# A minibinder on the loop and strands of a YagK/YfjJ protein

The surface we followed belonged to a YagK/YfjJ domain-containing protein from Pseudomonas. It combined a long loop carrying proline and valines, a strand displaying tryptophan and tyrosine, and a scattering of charged side chains.

The target's sequence was: MASRIVEVNVMDGYKINGGVGKPIIEDAMKAFIQQVEVYRAHYTSGVTVIRFDLALPAHMADNKDPAAETAMISEFFKKLKERLGYKINGEIKKIIYAWVREVETRKKGHFHCYIGLPRRKVRAPGVVSSEAGEGNGKMGLIEEIWKSITDDGRVWYSKTHIITNAAKLQKAIYHISYLAKARGKTYAANAGHRNWGSSRLKPAA

The 72-residue helical minibinder began as: RRWRRDGDDENEEDLDPDEREMRREFQAIVDRELRKARRRGDEKMIDLLEFQEFQMFGGPEAEEELDRYPNR

Modelled complex:
Amino acid sequence: MASRIVEVNVMDGYKINGGVGKPIIEDAMKAFIQQVEVYRAHYTSGVTVIRFDLALPAHMADNKDPAAETAMISEFFKKLKERLGYKINGEIKKIIYAWVREVETRKKGHFHCYIGLPRRKVRAPGVVSSEAGEGNGKMGLIEEIWKSITDDGRVWYSKTHIITNAAKLQKAIYHISYLAKARGKTYAANAGHRNWGSSRLKPAA
Amino acid sequence: RRWRRDGDDENEEDLDPDEREMRREFQAIVDRELRKARRRGDEKMIDLLEFQEFQMFGGPEAEEELDRYPNR
């Protein structure tokens, strides 16, 4: 899927971290905005977004394998959705998420990610630690799942946004727009491989 | 600390109540895990926890450091 690249600093009414010299992958940014808006409209008491990075395992750091990398990130979000425990009868039913492949040649491979959850399901994001998992919030769960897939892949916390009003939504969208940065020649070299993905929740009727 | 907080961040008084509560809970978790890591001399975990603290409370420099982290 070839993506249009734009140098704009406003998209769909939101300020984004773009503009001249700051190219943005248009369809990715539009997907991220739409998914946050859909989710926010459903959870009117607020949405928490947790931004994090997932490092590829050491044996893949020097040998790019886009298909294997995509399989890993797809499996990660599959397991994360299962572990977050979708509920029926008025409980949380779905999450929003996105991932973007970091493709700079001199960097170890990794993904920039976020998830979104109802505000009341997240008290604090937790931490990545050697006792990660059940006792350290969502970041502990993320680390547990990523390590179960990769064995030695690392997890890095970035930021948490609590979206309860328009100003917080704008701030979150601005920060999320980092994921939609076009990464120059490296994106062109990976043409034909999926470099981002997101949830596809439908707007409420 | 290797991951120093910048003084241009929003201070706690400027945050809405939900953000303030979340930051307090996060700090309590970080402090507890730091005490454990220091007791066992786990220097890598101390650095990781301090980095996470820097990410939660840092300003533009925190975002810039994350961009450079792929070499970690």

At each step a script made one or two mutations in the parent, the best binder up to that point. Every gain, loss and unchanged result was estimated by computation, as was every structure, and none was measured.

## Along the target's long loop

Step 1 was Phe26Leu/Ile29Leu, in binder helix 2. Phe26 had rested on target Pro125, Gly126 and Val127, and Ile29 had shared that valine. The predicted loss was large, and the model could no longer place the binder reliably. Both positions stayed hydrophobic, so shape probably mattered: leucine lacks both the flat ring of phenylalanine and the branching near the backbone of isoleucine. Either mutation could have been responsible.

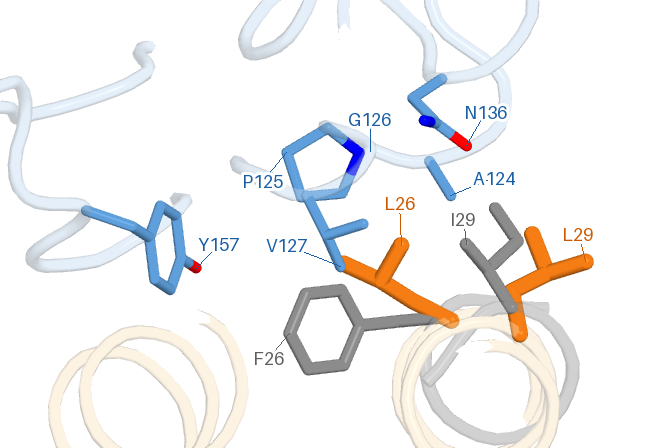
Phe26Leu/Ile29Leu is laid onto the parent's pose, with old side chains in gray, new ones in orange, and target residues including Pro125 and Val127 in blue. Throughout, dashed lines are the polar contacts of just the one model drawn; the text counts only contacts that most of the models share.

Step 2, Leu48Arg/Gln55Met, moved to helix 3. Leu48 had touched target Val128 and Trp156, and Gln55 had lain against target Tyr157 and Ser158. This gave a predicted gain and became the parent. Both new residues kept those contacts, while Arg48 added a salt bridge to target Glu143 and a hydrogen bond to the backbone of target Val155, despite the like charge of target Lys147 nearby. Arginine's long stem plausibly stood in for leucine while its tip found polar partners, though Met55 may also have helped.

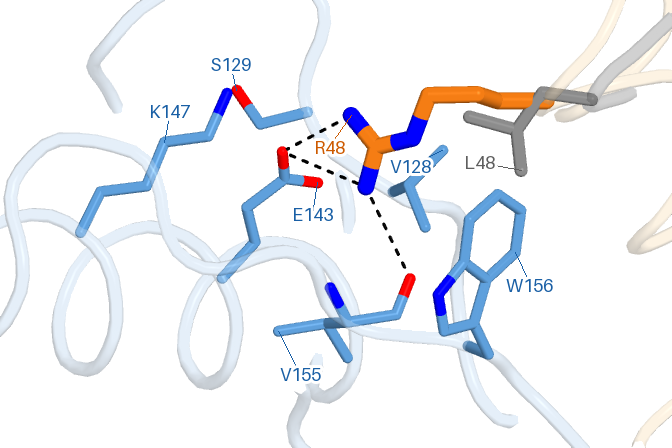
Leu48Arg is shown with target Val128, Glu143, Lys147, Val155 and Trp156.

In step 3, Glu33Asp/Tyr69His, the old glutamate had touched target Val127 and Asn136 and hydrogen-bonded to target Ser130. The tyrosine had no steady partner in this parent. By the model, the variant was less likely to bind. Asp33 bonded to target Ser129 instead, His69 grazed target His110, and binder Val30 lost its contact with target Val127. Looser packing along the loop may have contributed, but the histidine's effect could not be separated.

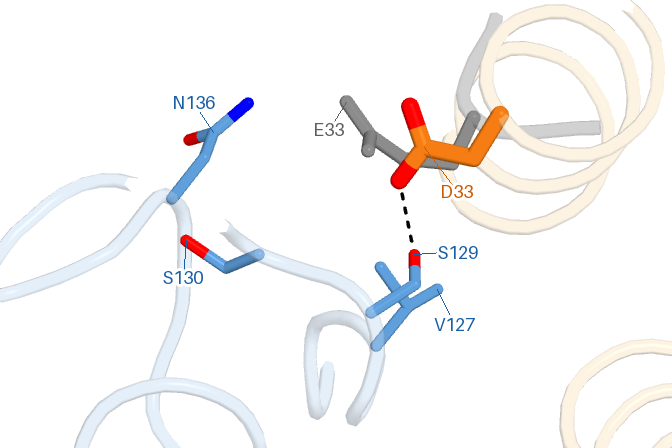
Glu33Asp appears beside target Val127, Ser129, Ser130 and Asn136.

Step 4, Glu33Trp/Arg48Tyr, replaced that same glutamate along with the arginine that reached target Glu143 and Val155. A large predicted loss followed, with no dependable pose to inspect. Tyrosine could not have kept the salt bridge, and two bulky rings may have been hard to fit beside the loop.

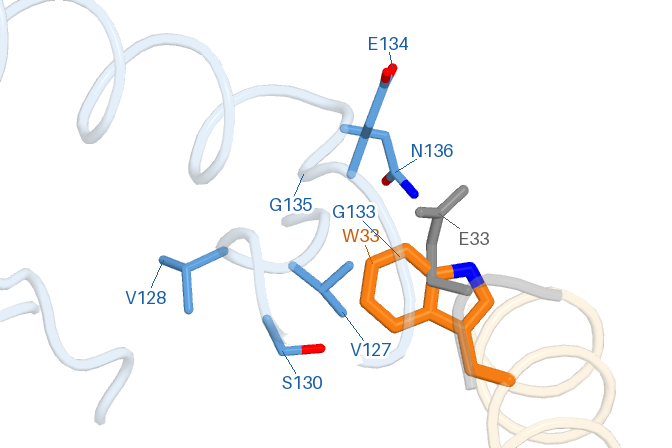
Glu33Trp is drawn with target loop residues including Val127, Ser130 and Asn136.

## The flanks and the middle of the site

Step 5 made two charge-preserving mutations, Lys44Arg/Glu63Asp. Lys44 had sat near the like-charged target Arg154. Glu63, in helix 4, had formed a salt bridge with target Arg51 and hydrogen bonds with target Ser158 and His175. The result was a predicted loss. Arg44 now lay against Arg154, while Asp63 gave up those bonds and only brushed target Lys159. Aspartate was probably too short to reach, and repulsion between the arginines may have added to the cost.

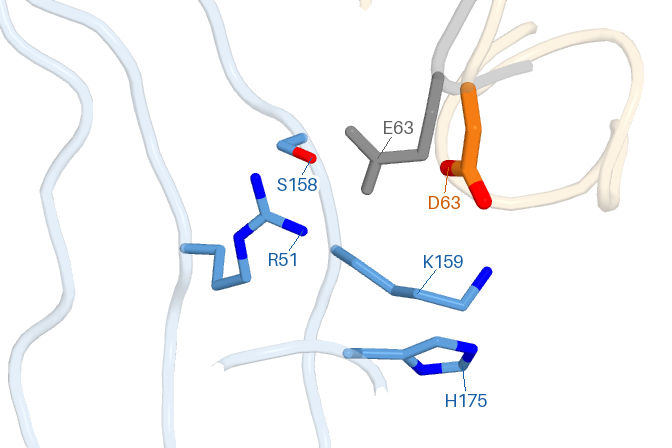
Glu63Asp is shown among target Arg51, Ser158, Lys159 and His175.

Step 6 was Met22Leu/Tyr69His. Met22, in helix 2, had nestled between target Ala124 and Pro125 on the loop and target Thr160 and Ile162 on the strand, while Tyr69 still lacked a steady contact. The model rated this variant far less likely to bind and settled on no clear pose. Flexible, unbranched methionine may have fitted that gap better than leucine, although Tyr69His again clouded the comparison.

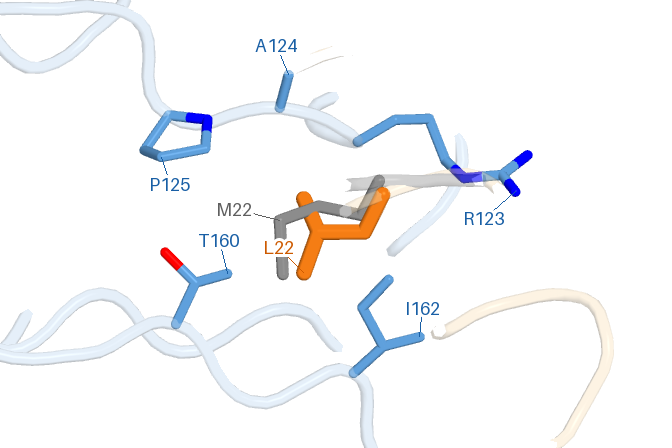
Met22Leu appears with target Ala124, Pro125, Thr160 and Ile162.

Step 7 combined Glu12Asp/Gln52Ser. Glu12, in helix 1, had no lasting contact. Gln52, in helix 3, had hydrogen-bonded to the backbone of target Gly126 and Val128 and touched target Val127 and Tyr157. The prediction was essentially unchanged, so the parent stayed. Asp12 remained free, Ser52 kept only Tyr157, and binder Met45 picked up target Val128. Those backbone bonds were apparently dispensable here.

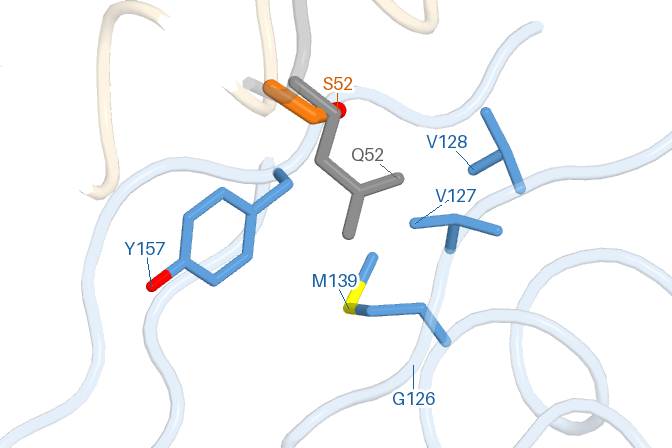
Gln52Ser is drawn beside target Gly126, Val127, Val128 and Tyr157.

Step 8 was Asp18Ser alone. Near the start of helix 2, the aspartate had made salt bridges with target Arg119 and Lys168 and touched target Ile162. It brought a large predicted loss, leaving the binder's placement uncertain. Serine removed a negative charge beside a basic patch, but there were no reliable contacts to show whether that was the cause.

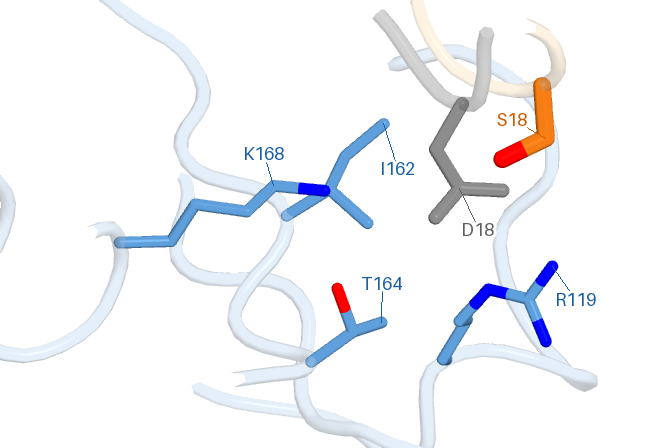
Asp18Ser is laid onto the parent's pose near target Arg119, Ile162, Thr164 and Lys168.

## The strand face and its neighbors

In step 9, Phe57Tyr/Pro70Ile, the phenylalanine had made no steady contact, and the proline in helix 4 had only skimmed target Trp156. The model found the pair more likely to bind, and both were carried forward. Tyr57 still had no partner, but Ile70 settled against target Asp53, His110 and Trp156. The binder's backbone at Met56 and Gly58 also gained hydrogen bonds to target Lys159. Isoleucine plausibly covered the strands better and, unlike proline, offered a backbone NH to its helix, though it was not tested alone.

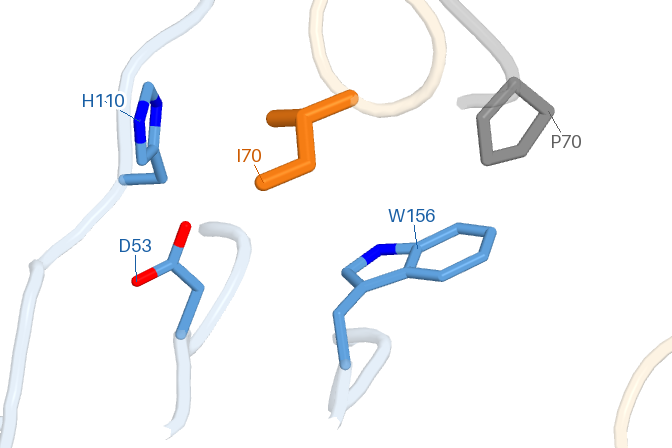
Pro70Ile is shown with target Asp53, His110 and Trp156, the old binder laid onto the new pose.

Step 10, Met56Trp, enlarged a helix 3 residue that had touched target Pro125 and Tyr157 and bonded through its backbone to target Lys159. This was a predicted loss. Trp56 kept those contacts and reached target Thr160, but binder Met22 lost Thr160, and binder Asp18 lost target Ile162 and Thr164. The large indole seemed to win its place by displacing neighbors.

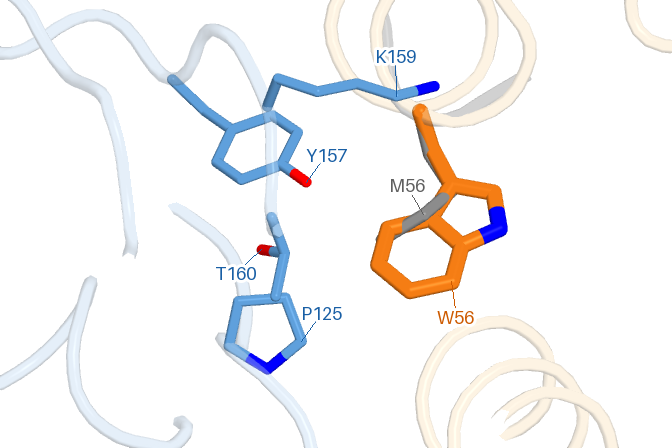
Met56Trp appears among target Pro125, Tyr157, Lys159 and Thr160.

Step 11, Asp18Glu, lengthened the acid that bridged to target Arg119 and Lys168 and, in this parent, also met target Ile162 and Thr164. The prediction hardly moved, and the mutation was not kept. Glu18 touched Arg119 and Thr164 without either salt bridge. Binder Glu19 and Glu10 paired with target Lys168 and Lys171 respectively, perhaps making up the difference.

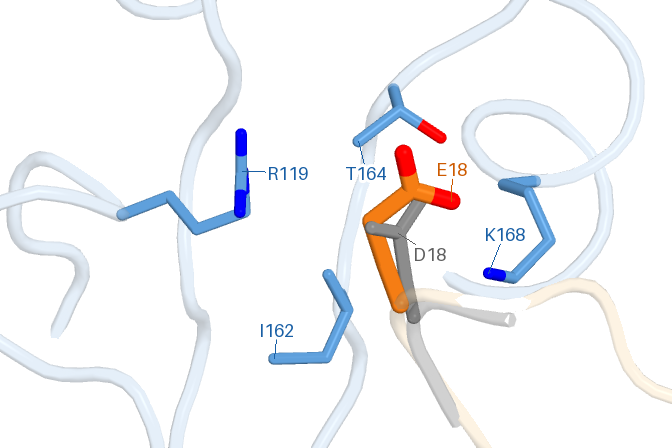
Asp18Glu is drawn with target Arg119, Ile162, Thr164 and Lys168.

Step 12, Asp18Ala/Met45Phe, removed that acid altogether and replaced a helix 3 methionine lying on target Ser129 and Ser130. The model saw neither gain nor loss, and the parent stood. Ala18 touched target Arg119, Phe45 added target Val128, and binder Asp9 and Glu10 found target lysines. A charge at position 18 was therefore not always needed. Alanine's greater helix propensity, the newer parent or help from Phe45 might have explained the contrast with serine.

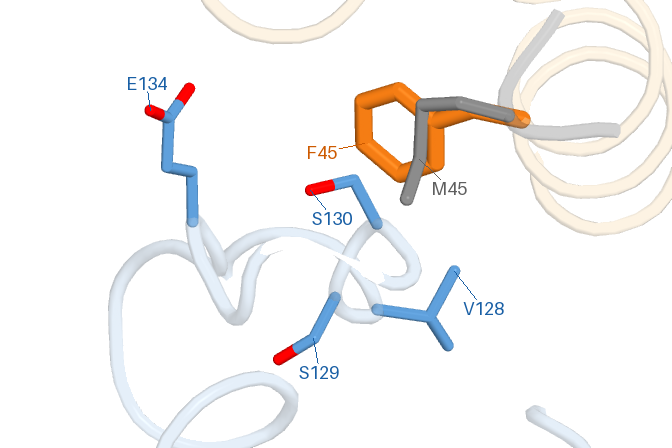
Met45Phe is shown beside target Val128, Ser129, Ser130 and Glu134.

Step 13 was Met56Phe/Gly58Ala. Met56 had lain on target Pro125 and Tyr157, and both old residues had made backbone hydrogen bonds to target Lys159. A predicted gain made this the new parent. The partners stayed the same, so the contacts alone did not explain it. A phenyl ring may have filled the space without tryptophan's bulk, or alanine may have steadied the loop after helix 3.

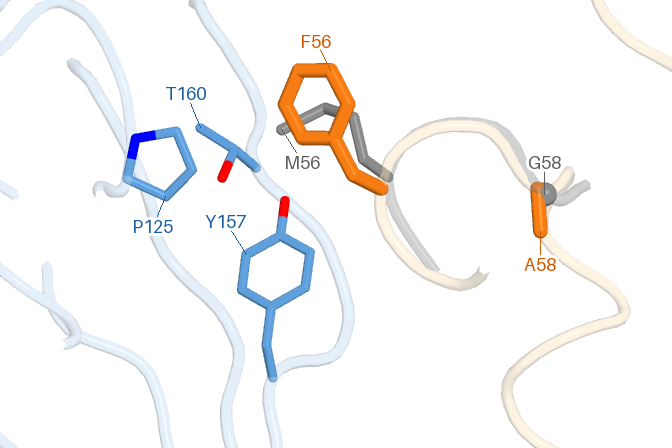
Met56Phe/Gly58Ala appears with target Pro125, Tyr157 and Thr160.

## Around target Val127

Step 14, Gln52Arg, returned to the glutamine that bonded to the backbone of target Gly126 and Val128 and touched target Val127 and Tyr157. Binding became far less likely, by the model. Arg52 retained Gly126 and Tyr157 but let go of both valines. Binder Phe26 also lost Val127, and binder Asp18 lost target Thr164 and Lys168. Since serine had been tolerated, excess size or charge was a likelier cause than the missing hydrogen bond.

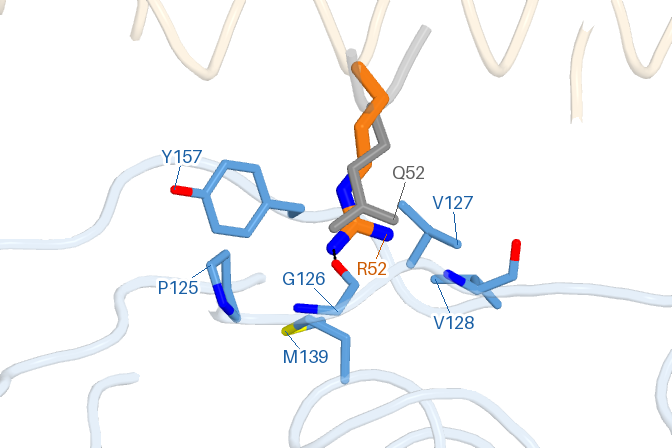
Gln52Arg is drawn among target Gly126, Val127, Val128, Met139 and Tyr157.

Step 15, Glu33Met, took the charge from a helix 2 residue that had touched target Val127 and Asn136. The predicted effect was neutral, and the parent was retained. Met33 kept Val127, and binder Ile29 picked up Asn136. Contacts gained and lost elsewhere may have roughly cancelled.

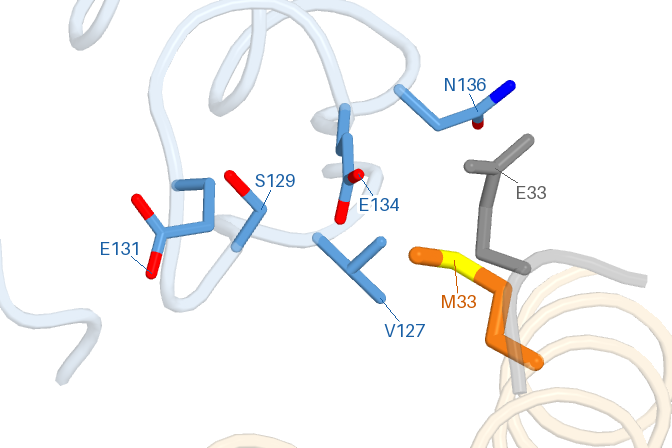
Glu33Met is shown with target Val127, Glu131, Glu134 and Asn136.

Step 16, Glu33Ser, shortened the same side chain beside target Val127 and Asn136. It came out about level with the parent in the model and was set aside. Ser33 only just reached either residue, which suggested that close packing at this position contributed little.

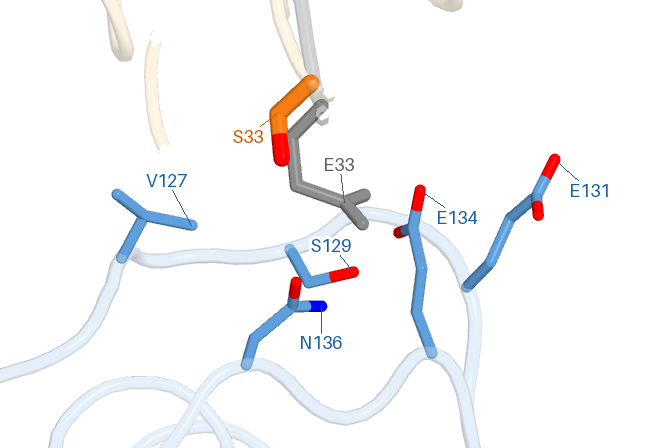
Glu33Ser appears beside target Val127, Ser129 and Asn136.

## Where helix 4 met the target

Step 17 was Tyr69Lys, at a tyrosine that in this parent leaned on target Trp156. It produced a predicted gain and was carried forward. Lys69 lay on the same tryptophan, and binder Asp18 lost a hydrogen bond to target Thr164, so the contacts offered no clear explanation. Lysine can lay its hydrocarbon chain along an indole and present its positive charge to the ring, which was one possible reason.

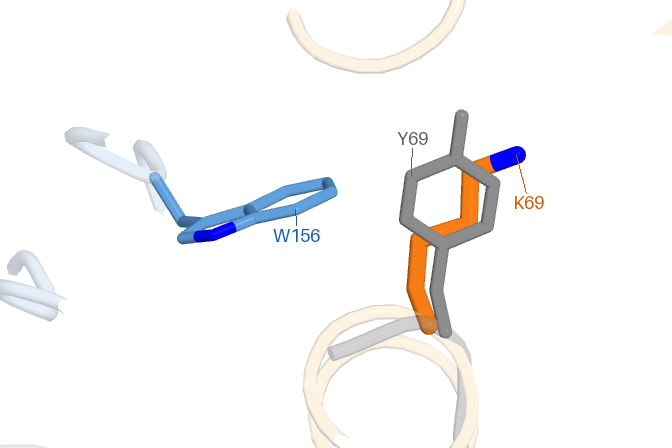
Tyr69Lys is drawn with target Trp156.

Step 18 was Leu49Val/Glu63Ala. Leu49, in helix 3, had touched target Val127, while Glu63 had engaged target Arg51, Ser158 and Tyr178. The model judged the variant less likely to bind, and the parent stayed. Val49 scarcely reached Val127, Ala63 had no steady partner, and binder Val30 and Leu66 lost contacts too. Both replacements were probably too short, though their shares of the loss were unknown.

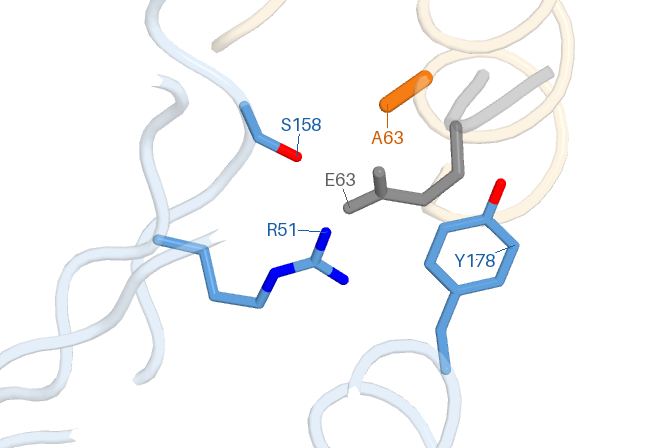
Glu63Ala is shown with target Arg51, Ser158 and Tyr178.

## The whole interface

The best design came from step 17 and carried Leu48Arg/Gln55Met/Met56Phe/Phe57Tyr/Gly58Ala/Tyr69Lys/Pro70Ile. By the model, it was far more likely to bind than the starting design, and its interface was confidently predicted.

Its sequence was: RRWRRDGDDENEEDLDPDEREMRREFQAIVDRELRKARRRGDEKMIDRLEFQEFMFYAGPEAEEELDRKINR

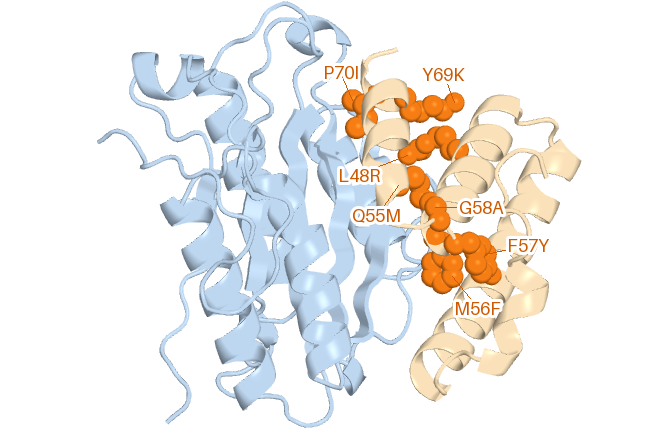
The whole final complex shows the target in pale blue and the binder in pale orange, with side chains that differ from the start as orange spheres.

So what did this target want? Along its loop, the predictions favored well-fitted hydrophobic side chains: binder Met22, Phe26, Ile29 and Leu49, with Phe56 spanning target Pro125 and Tyr157. Along the strands they favored binder Met55, Lys69 and Ile70, with Ala58 offering its backbone to target Lys159. They also favored charges with enough reach, binder Arg48 toward target Glu143 and binder Glu63 toward target Arg51. Most of these preferences rested on paired mutations, and among the gains only Lys69 was isolated.

Binder position 33 accepted methionine or serine, and position 18 accepted glutamate or alanine, although serine there fared badly in an earlier parent. The predictions argued against arginine at binder position 52 and tryptophan at 56 and, less certainly, against leucine at 22, 26 or 29, histidine at 69, aromatic rings at 33 and 48 together, and shorter side chains at 49 or 63.